Client: How does a nanobody hold a mostly helical surface where charged and greasy side chains sit side by side? The target is a LysR family transcriptional regulator from Enterobacterales, possibly just one domain.

Target sequence: MLANLEVKWLYDVIALEESRSFTLAAKARNISQSSFSRRIQSLEASLGFSIFDRSANPLQLTNRGKIFVGYARNMLDDMDFSDQPY

Starting nanobody: QVQLVESGGGLVQAGDSLRLSCAASGRPGRYNVIAWFRQAPGKEREFVAAIFRYTNIAYYADSVRGRFTISKDNAKNTVNLRMNSLKSEDTAIYYCAAGQGSGIDKLYLPADYNYWGQGTQVTVSS

Structure prediction before any mutation:
């Protein structure tokens, strides 16, 4: 059970999927690469499975990771997160 | 359905700058990426630049890297392409496209995109 899932983790995994690079994803999320990596590791520990296959170059998602990111995008869409400034 | 309308095309001289805009209407959840493609006479559509919806991560064709900048204006729900240092080789119809791609695997080909605007002409004279 993901009792402490945070919205920031949804944006983190999407940024890593889109860039396939911890360095570029961390830059997109405006945090250090080491902090970003720890946040991904903490999320995967909470889920009980890996989202990313770190052995692949370029970085790839695991099969469970692809499913999770799909749910992450659906959750953001359903929450109607307006990116519009006001 | 996502509907896309391009604007900002025109006739300019080599070395000039131009800004294209793509106004997106419809529900944001129907796309993950907005891209610009261009088509010169007698050629196939080619990738120019793309920007992702949630993260603003951007990718560029090598031929435009350093000269063009893709960005989002969330207040106006538009995606802009600022084109600096224009060359005659940049003459083309520029198309805005929206797709479901989530990374580099489905980014660079017209077939990766589901929705297309009607295009705006950019002509760069010597």
């Amino acid at each position: 059970m993901l009792a402490n899932l945070e919205v920031k983790w949804l944006y983190d995994v999407i940024a890593l999927e889109e860039s396939r690079s911890f360095t570029l994803a961390a830059k997109a999320r405006n945090i250090s690469q080491s902090s970003f990596s720890r946040r991904i590791q903490s999320l995967e520990a909470s889920l009980g499975f890996s989202i990313f296959d770190r052995s692949a170059n370029p970085l790839q998602l695991t099969n469970r990771g692809k499913i999770f990111v799909g749910y992450a995008r659906n959750m953001l869409d359903d929450m109607d997160f307006s990116d519009q400034p006001y | 359905q996502v509907q896309l309308v391009e604007s900002g095309g025109g006739l300019v001289q080599a070395g000039d700058s131009l800004r294209l805009s793509c106004a997106a209407s419809g529900r944001p959840g129907r796309y993950n990426v907005i891209a610009w493609f261009r088509q010169a006479p007698g050629k196939e559509r080619e990738f120019v630049a793309a920007i992702f919806r949630y993260t603003n991560i951007a990718y560029y064709a090598d031929s435009v890297r350093g000269r063009f900048t893709i960005s989002k204006d969330n207040a106006k729900n538009t995606v802009n392409l600022r084109m600096n240092s224009l060359k005659s080789e940049d003459t083309a119809i520029y198309y805005c496209a929206a797709g479901q791609g989530s990374g580099i695997d489905k980014l660079y080909l017209p077939a990766d995109y589901n929705y297309w605007g009607q295009g705006t002409q950019v002509t760069v004279s010597s």

Consultant: It has to accommodate both kinds of chemistry. Every structure and binding effect here comes from computation, not experiment. Numbering runs sequentially along each chain, without an antibody scheme. Each step is compared with the parent, the best design so far.

Client: What does the binder replacement Ile104Gly, in CDR3, mean for target engagement?

Consultant: Probably no change, so the parent stays. Ile104 only grazes target Glu18, and glycine makes no steady contact. The pose shifts: binder Gly103 gains a backbone hydrogen bond with Glu18, while binder Asn32 loses its bond to target Arg73. Such gains and losses may cancel.

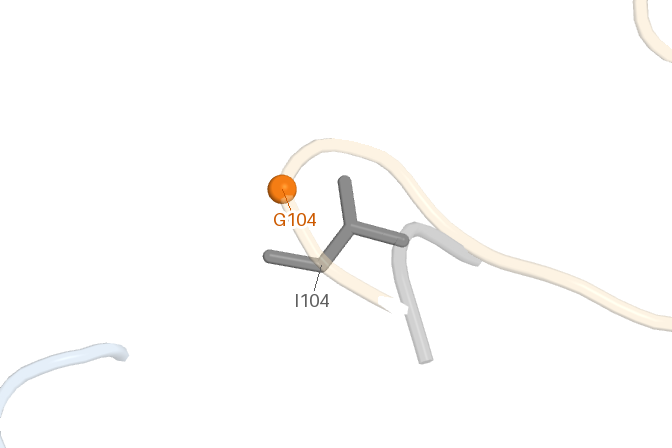
Ile104Gly, with the old side chain gray and the new orange; target residues, blue in these close-ups, are too distant to appear here. The close-ups each come from a single predicted structure, whose polar contacts are dashed; the text goes by what most predictions agree on, which may be fewer bonds.

Client: Is the binder worse than the parent after Phe52Asp, in CDR2?

Consultant: Yes, it is predicted to bind far worse. Phe52 rests against target Glu18, whereas the variant has no reliable pose. Aspartate removes the ring and could place one negative charge beside another.

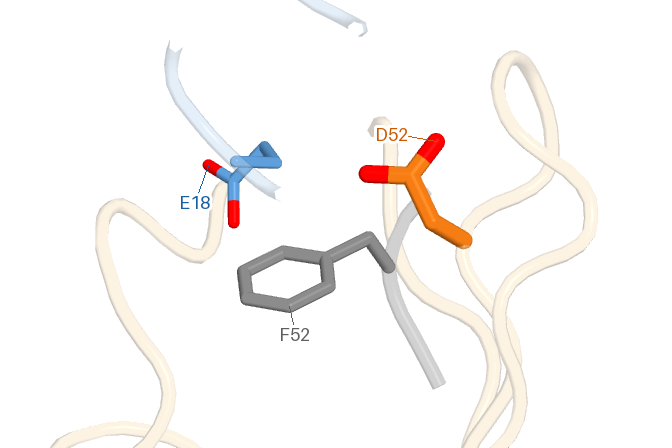
Phe52Asp beside target Glu18.

Client: Would Phe52His lose grip on the target?

Consultant: Yes, its modelled grip loosens greatly, and its placement is uncertain. Histidine keeps a ring but is smaller and more polar, so a ring alone seems insufficient against target Glu18.

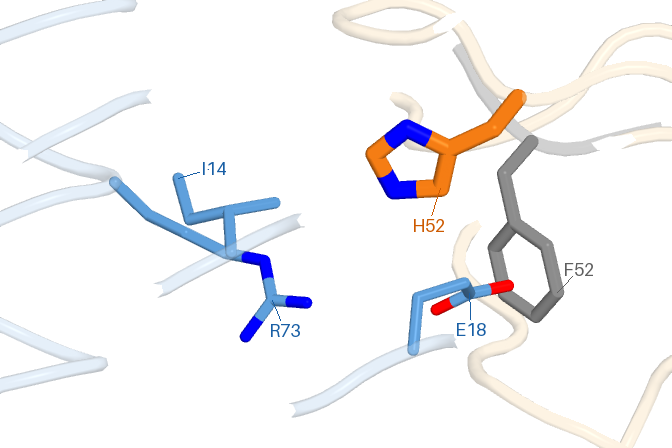
Phe52His with target Ile14, Glu18 and Arg73.

Client: How should Gly103Asn, in CDR3, affect engagement?

Consultant: It probably weakens it. Glycine brushes target Glu17 and Glu18, and asparagine merely brushes Glu17 and Arg20. In the shifted pose, binder Ile57 trades target Ala15 for Ser19, and the hydrogen bonds from binder Asn32 to Arg73 and binder Ser102 to Glu17 disappear. The loop may need glycine's flexibility.

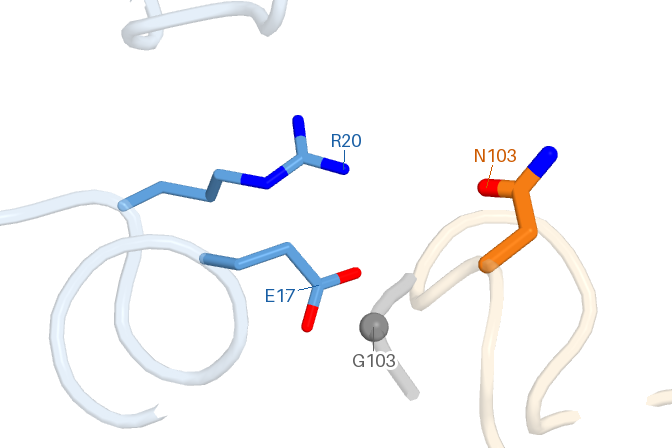
Gly103Asn near target Glu17 and Arg20, with the old binder laid onto the new pose.

Client: Does Gly103Lys make a worse binder?

Consultant: Yes, the prediction is worse binding, without a dependable pose. Lysine might seem suited to target Glu17 and Glu18, which glycine barely reaches, but any attraction apparently fails to offset adding a side chain here.

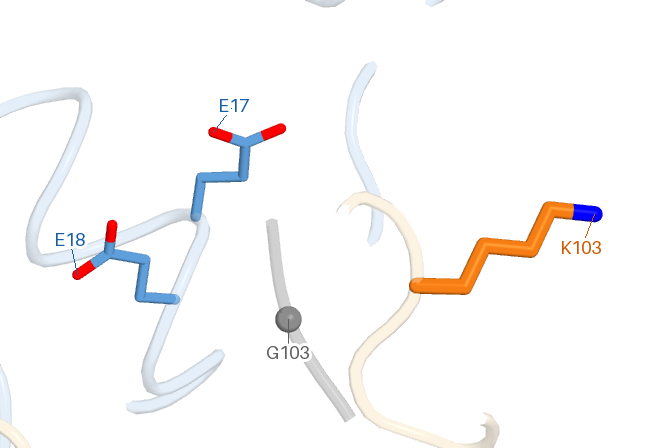
Gly103Lys laid onto the parent's pose, near target Glu17 and Glu18.

Client: Would the grip slip with Phe52Glu?

Consultant: Yes, it is expected to loosen greatly, and no clear pose emerges. Glutamate reaches farther than aspartate, yet still offers target Glu18 a like charge in place of a nonpolar face.

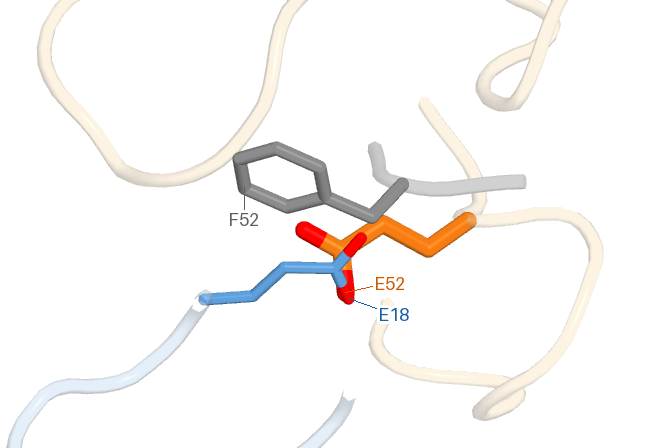
Phe52Glu beside target Glu18.

Client: What do you expect for engagement from Phe52Leu?

Consultant: Probably no change, and the parent keeps phenylalanine. Leucine also lies against target Glu18, suggesting that aromaticity is dispensable. As the pose moves, binder Tyr54 and Thr55 gain hydrogen bonds to Glu18 involving backbone atoms, while Thr55 leaves target Ile14 and binder Ile57 leaves Ala15.

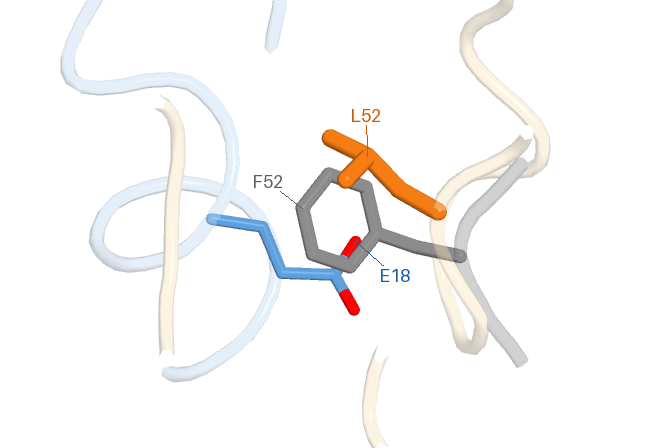
Phe52Leu against target Glu18.

Client: Is binding worse after Asp105Arg, in CDR3?

Consultant: Yes, it is computed to be worse. Asp105 forms a salt bridge with target Arg20. Reversing the charge removes that pairing and could add repulsion, though the variant's pose is too uncertain to show it.

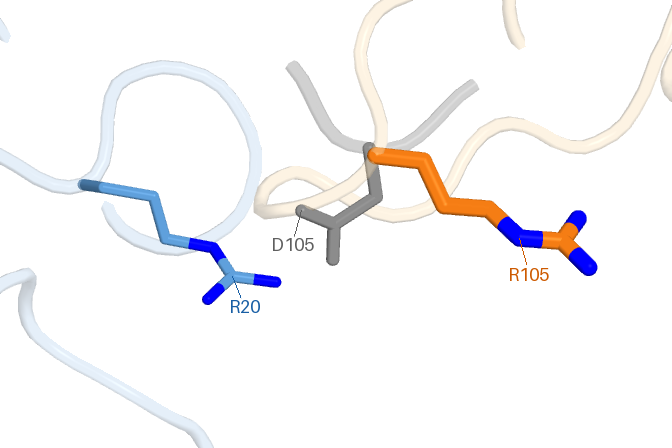
Asp105Arg near target Arg20.

Client: Would Phe52Val loosen the hold?

Consultant: Yes, greatly, according to the prediction, and it yields no trustworthy pose. Valine is nonpolar like leucine, but shorter and branched near the backbone, so it may fail to cover target Glu18.

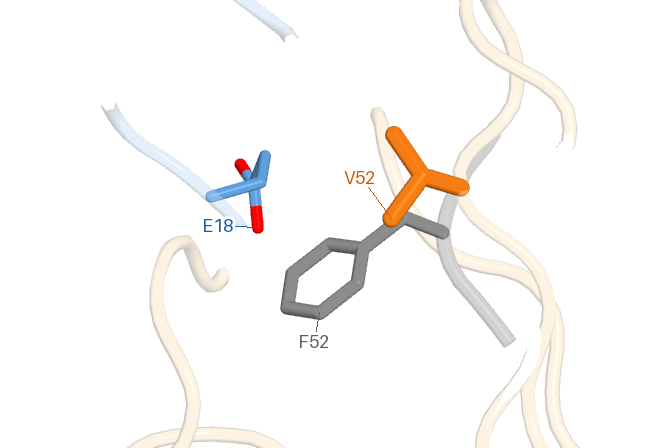
Phe52Val near target Glu18.

Client: What follows for engagement from Thr55Arg, in CDR2?

Consultant: Probably much weaker engagement, with no settled pose. Thr55 fits against target Ile14 and Ala15 while hydrogen bonding to Glu18. Arginine could pair with glutamate in principle, but is likely too long for this spot.

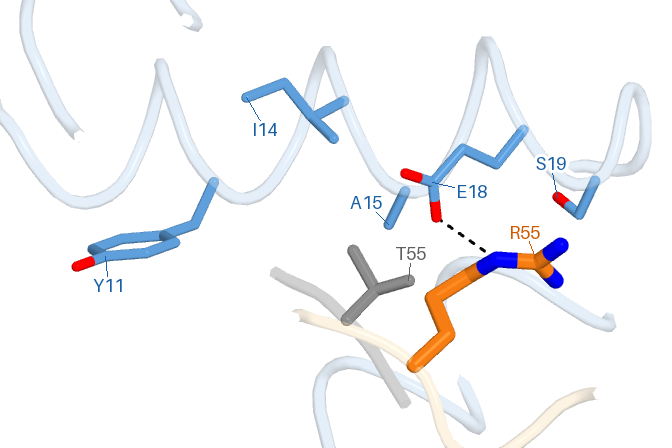
Thr55Arg among target Tyr11, Ile14, Ala15, Glu18 and Ser19.

Client: Does Asn32Ile, in CDR1, bind worse than the parent?

Consultant: No, its predicted binding is about the same, so it is not kept. Asparagine both touches target Arg73 and hydrogen bonds to it; isoleucine retains only the packing. Binder Tyr54 also exchanges target Tyr11 for Arg73. The hydrogen bond appears replaceable.

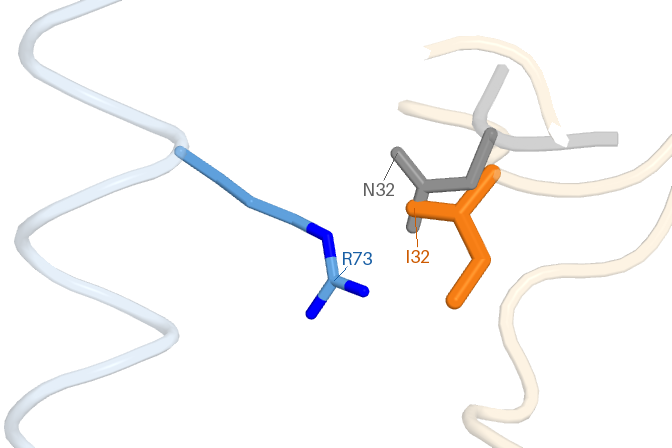
Asn32Ile against target Arg73.

Client: Would a Phe52Trp variant lose grip?

Consultant: Yes, its modelled grip loosens, though less than with valine, and its pose is unresolved. Tryptophan preserves a broad nonpolar face but may be too bulky where phenylalanine meets target Glu18.

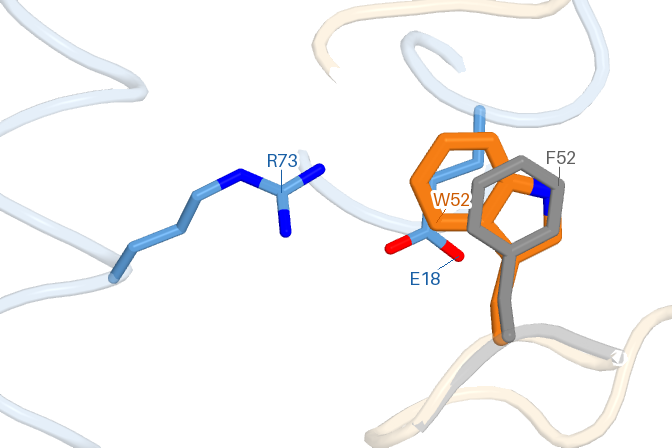
Phe52Trp with target Glu18 and Arg73.

Client: What is the forecast for engagement with Asp105Gly?

Consultant: Probably weaker engagement, with no convincing pose. Glycine gives up the salt bridge to target Arg20 without introducing a positive charge. Together with the arginine result, this suggests that aspartate itself contributes.

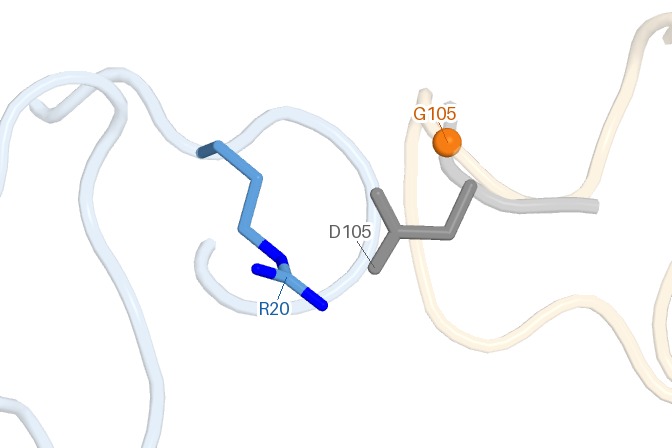
Asp105Gly near target Arg20.

Client: Is the binder worse with Gly103Trp?

Consultant: Yes, it is expected to bind worse, and cannot be placed confidently. Glycine's light touch on target Glu17 and Glu18 apparently does not mean there is room to fill. Neutral polar, positive and aromatic side chains all fare worse here.

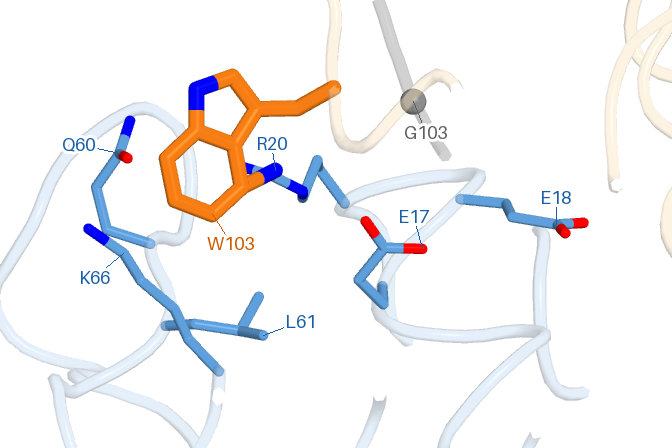
Gly103Trp with target Glu17, Glu18, Arg20, Gln60, Leu61 and Lys66.

Client: Would Arg53Tyr, in CDR2, cost any grip?

Consultant: No, the computed grip stays about the same, and the parent stands. Arginine's salt bridge to target Asp77 goes, and tyrosine finds no steady partner. The pose shifts, shedding other contacts, including binder Tyr54's hydrogen bond to Asp77. New contacts may compensate, with binder Thr55 reaching target Ala28 and binder Ile57 reaching Ser19.

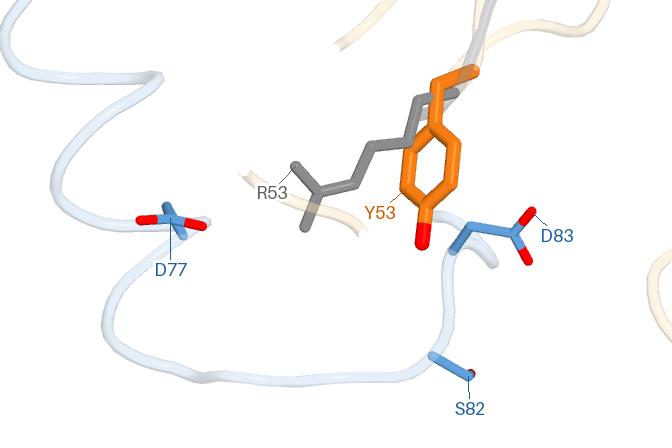
Arg53Tyr with target Asp77, Ser82 and Asp83.

Client: What would Tyr54Ile, in CDR2, do to engagement?

Consultant: Probably make it much stronger, and this becomes the parent. Tyrosine lies against target Tyr11 and Leu76 and hydrogen bonds to Asp77. Isoleucine keeps Tyr11, gives up the others, and packs against Ile14 and Arg73. A compact, branched hydrocarbon seems to fit this patch well enough to outweigh the lost hydrogen bond.

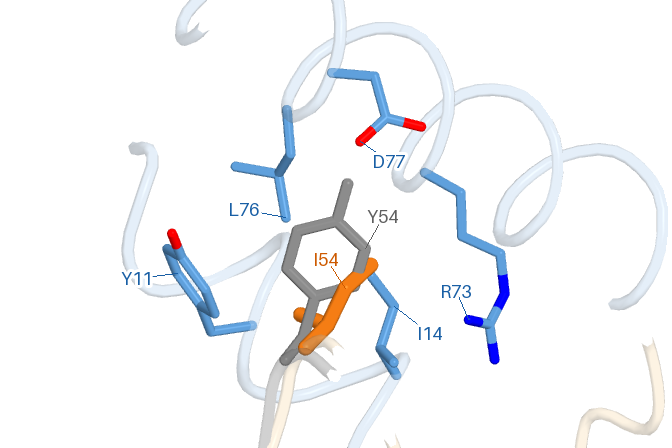
Tyr54Ile among target Tyr11, Ile14, Arg73, Leu76 and Asp77.

Client: Does adding Tyr59Trp, also in CDR2, make a worse binder than this parent?

Consultant: No, it is predicted to bind better, and is carried forward alongside Tyr54Ile. Tyrosine's hydrogen bond to the backbone of target Glu18 is lost, and tryptophan only skims Leu24. However, binder Ile104 now forms a backbone-to-backbone hydrogen bond with Glu18 and rests on Ser19. The benefit may therefore be indirect, through the way CDR3 settles.

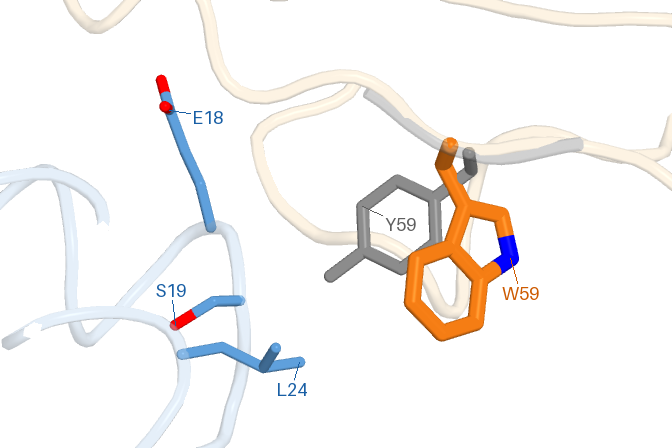
Tyr59Trp with target Glu18, Ser19 and Leu24.

Client: Would this parent lose grip with Arg53Leu?

Consultant: Yes, the modelled grip loosens, so arginine stays. Leucine has no lasting target contact to replace the Asp77 salt bridge. Binder Asn32 also loses target Arg73, and binder Ser102 loses its hydrogen bond to Glu17. Since tyrosine was tolerated in the earlier parent, the bridge's value may depend on the surrounding design or on what replaces it.

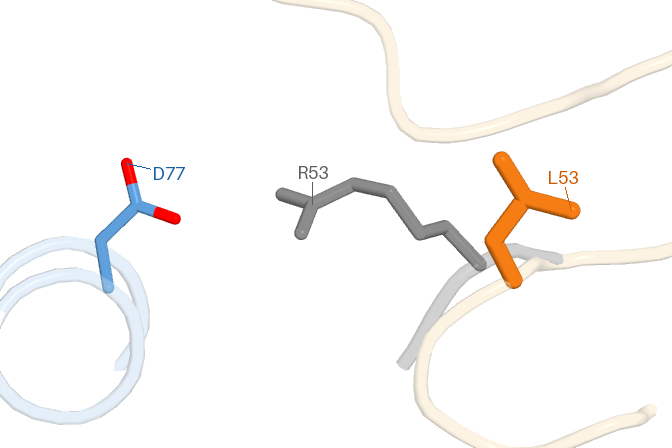
Arg53Leu near target Asp77.

Client: What consequence should Arg27Ala, in CDR1, have for engagement?

Consultant: Probably none, and it is not adopted. Neither arginine nor alanine contacts the target consistently, so there seems little to gain or lose.

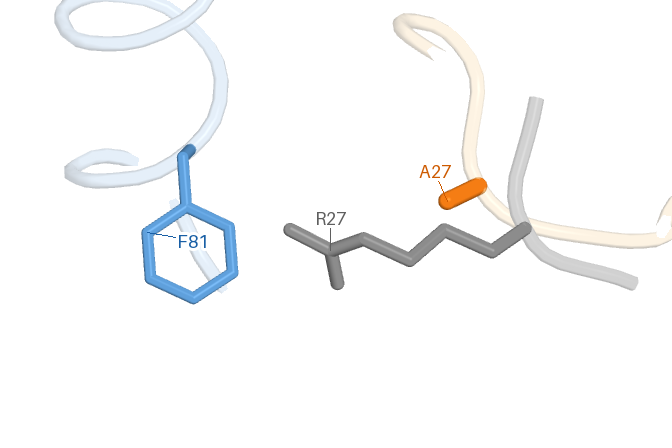
Arg27Ala with target Phe81.

Client: Which design comes out best overall?

Consultant: Tyr54Ile/Tyr59Trp. It is predicted to bind far better than the starting nanobody, with a confidently modelled interface.

Final sequence: QVQLVESGGGLVQAGDSLRLSCAASGRPGRYNVIAWFRQAPGKEREFVAAIFRITNIAWYADSVRGRFTISKDNAKNTVNLRMNSLKSEDTAIYYCAAGQGSGIDKLYLPADYNYWGQGTQVTVSS

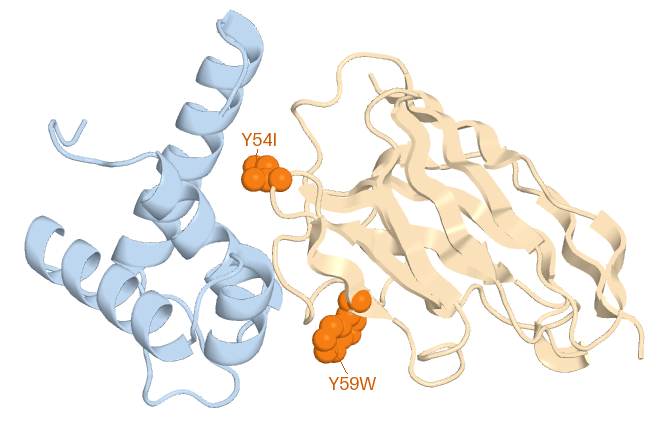
The whole final complex, with the target pale blue, the binder pale orange and the side chains changed by Tyr54Ile/Tyr59Trp as orange spheres.

Client: So what does this target want from a binder?

Consultant: The predictions favor a closely fitted, largely nonpolar CDR2 with polar contacts around it. Binder position 54 prefers isoleucine to tyrosine against target Tyr11, Ile14 and Arg73. Position 52 suits phenylalanine or leucine against target Glu18. Small, polar Thr55 bonds to that glutamate and packs on Ile14 and Ala15, while nonpolar Ile57 covers target Ala15 and Ala28. Tryptophan is favored at 59, perhaps because it helps binder Ile104 meet target Glu18, Ser19 and Arg20.

Around that core, the models favor keeping binder Asp105 opposite target Arg20 and, in the final design, binder Arg53 opposite target Asp77. Binder Ser102 supplies a hydrogen bond to target Glu17, while binder position 32 can meet target Arg73 with asparagine or isoleucine. The predictions argue against acidic, polar, short or oversized side chains at 52, arginine at 55, losing the acid at 105, and replacing the glycine at 103.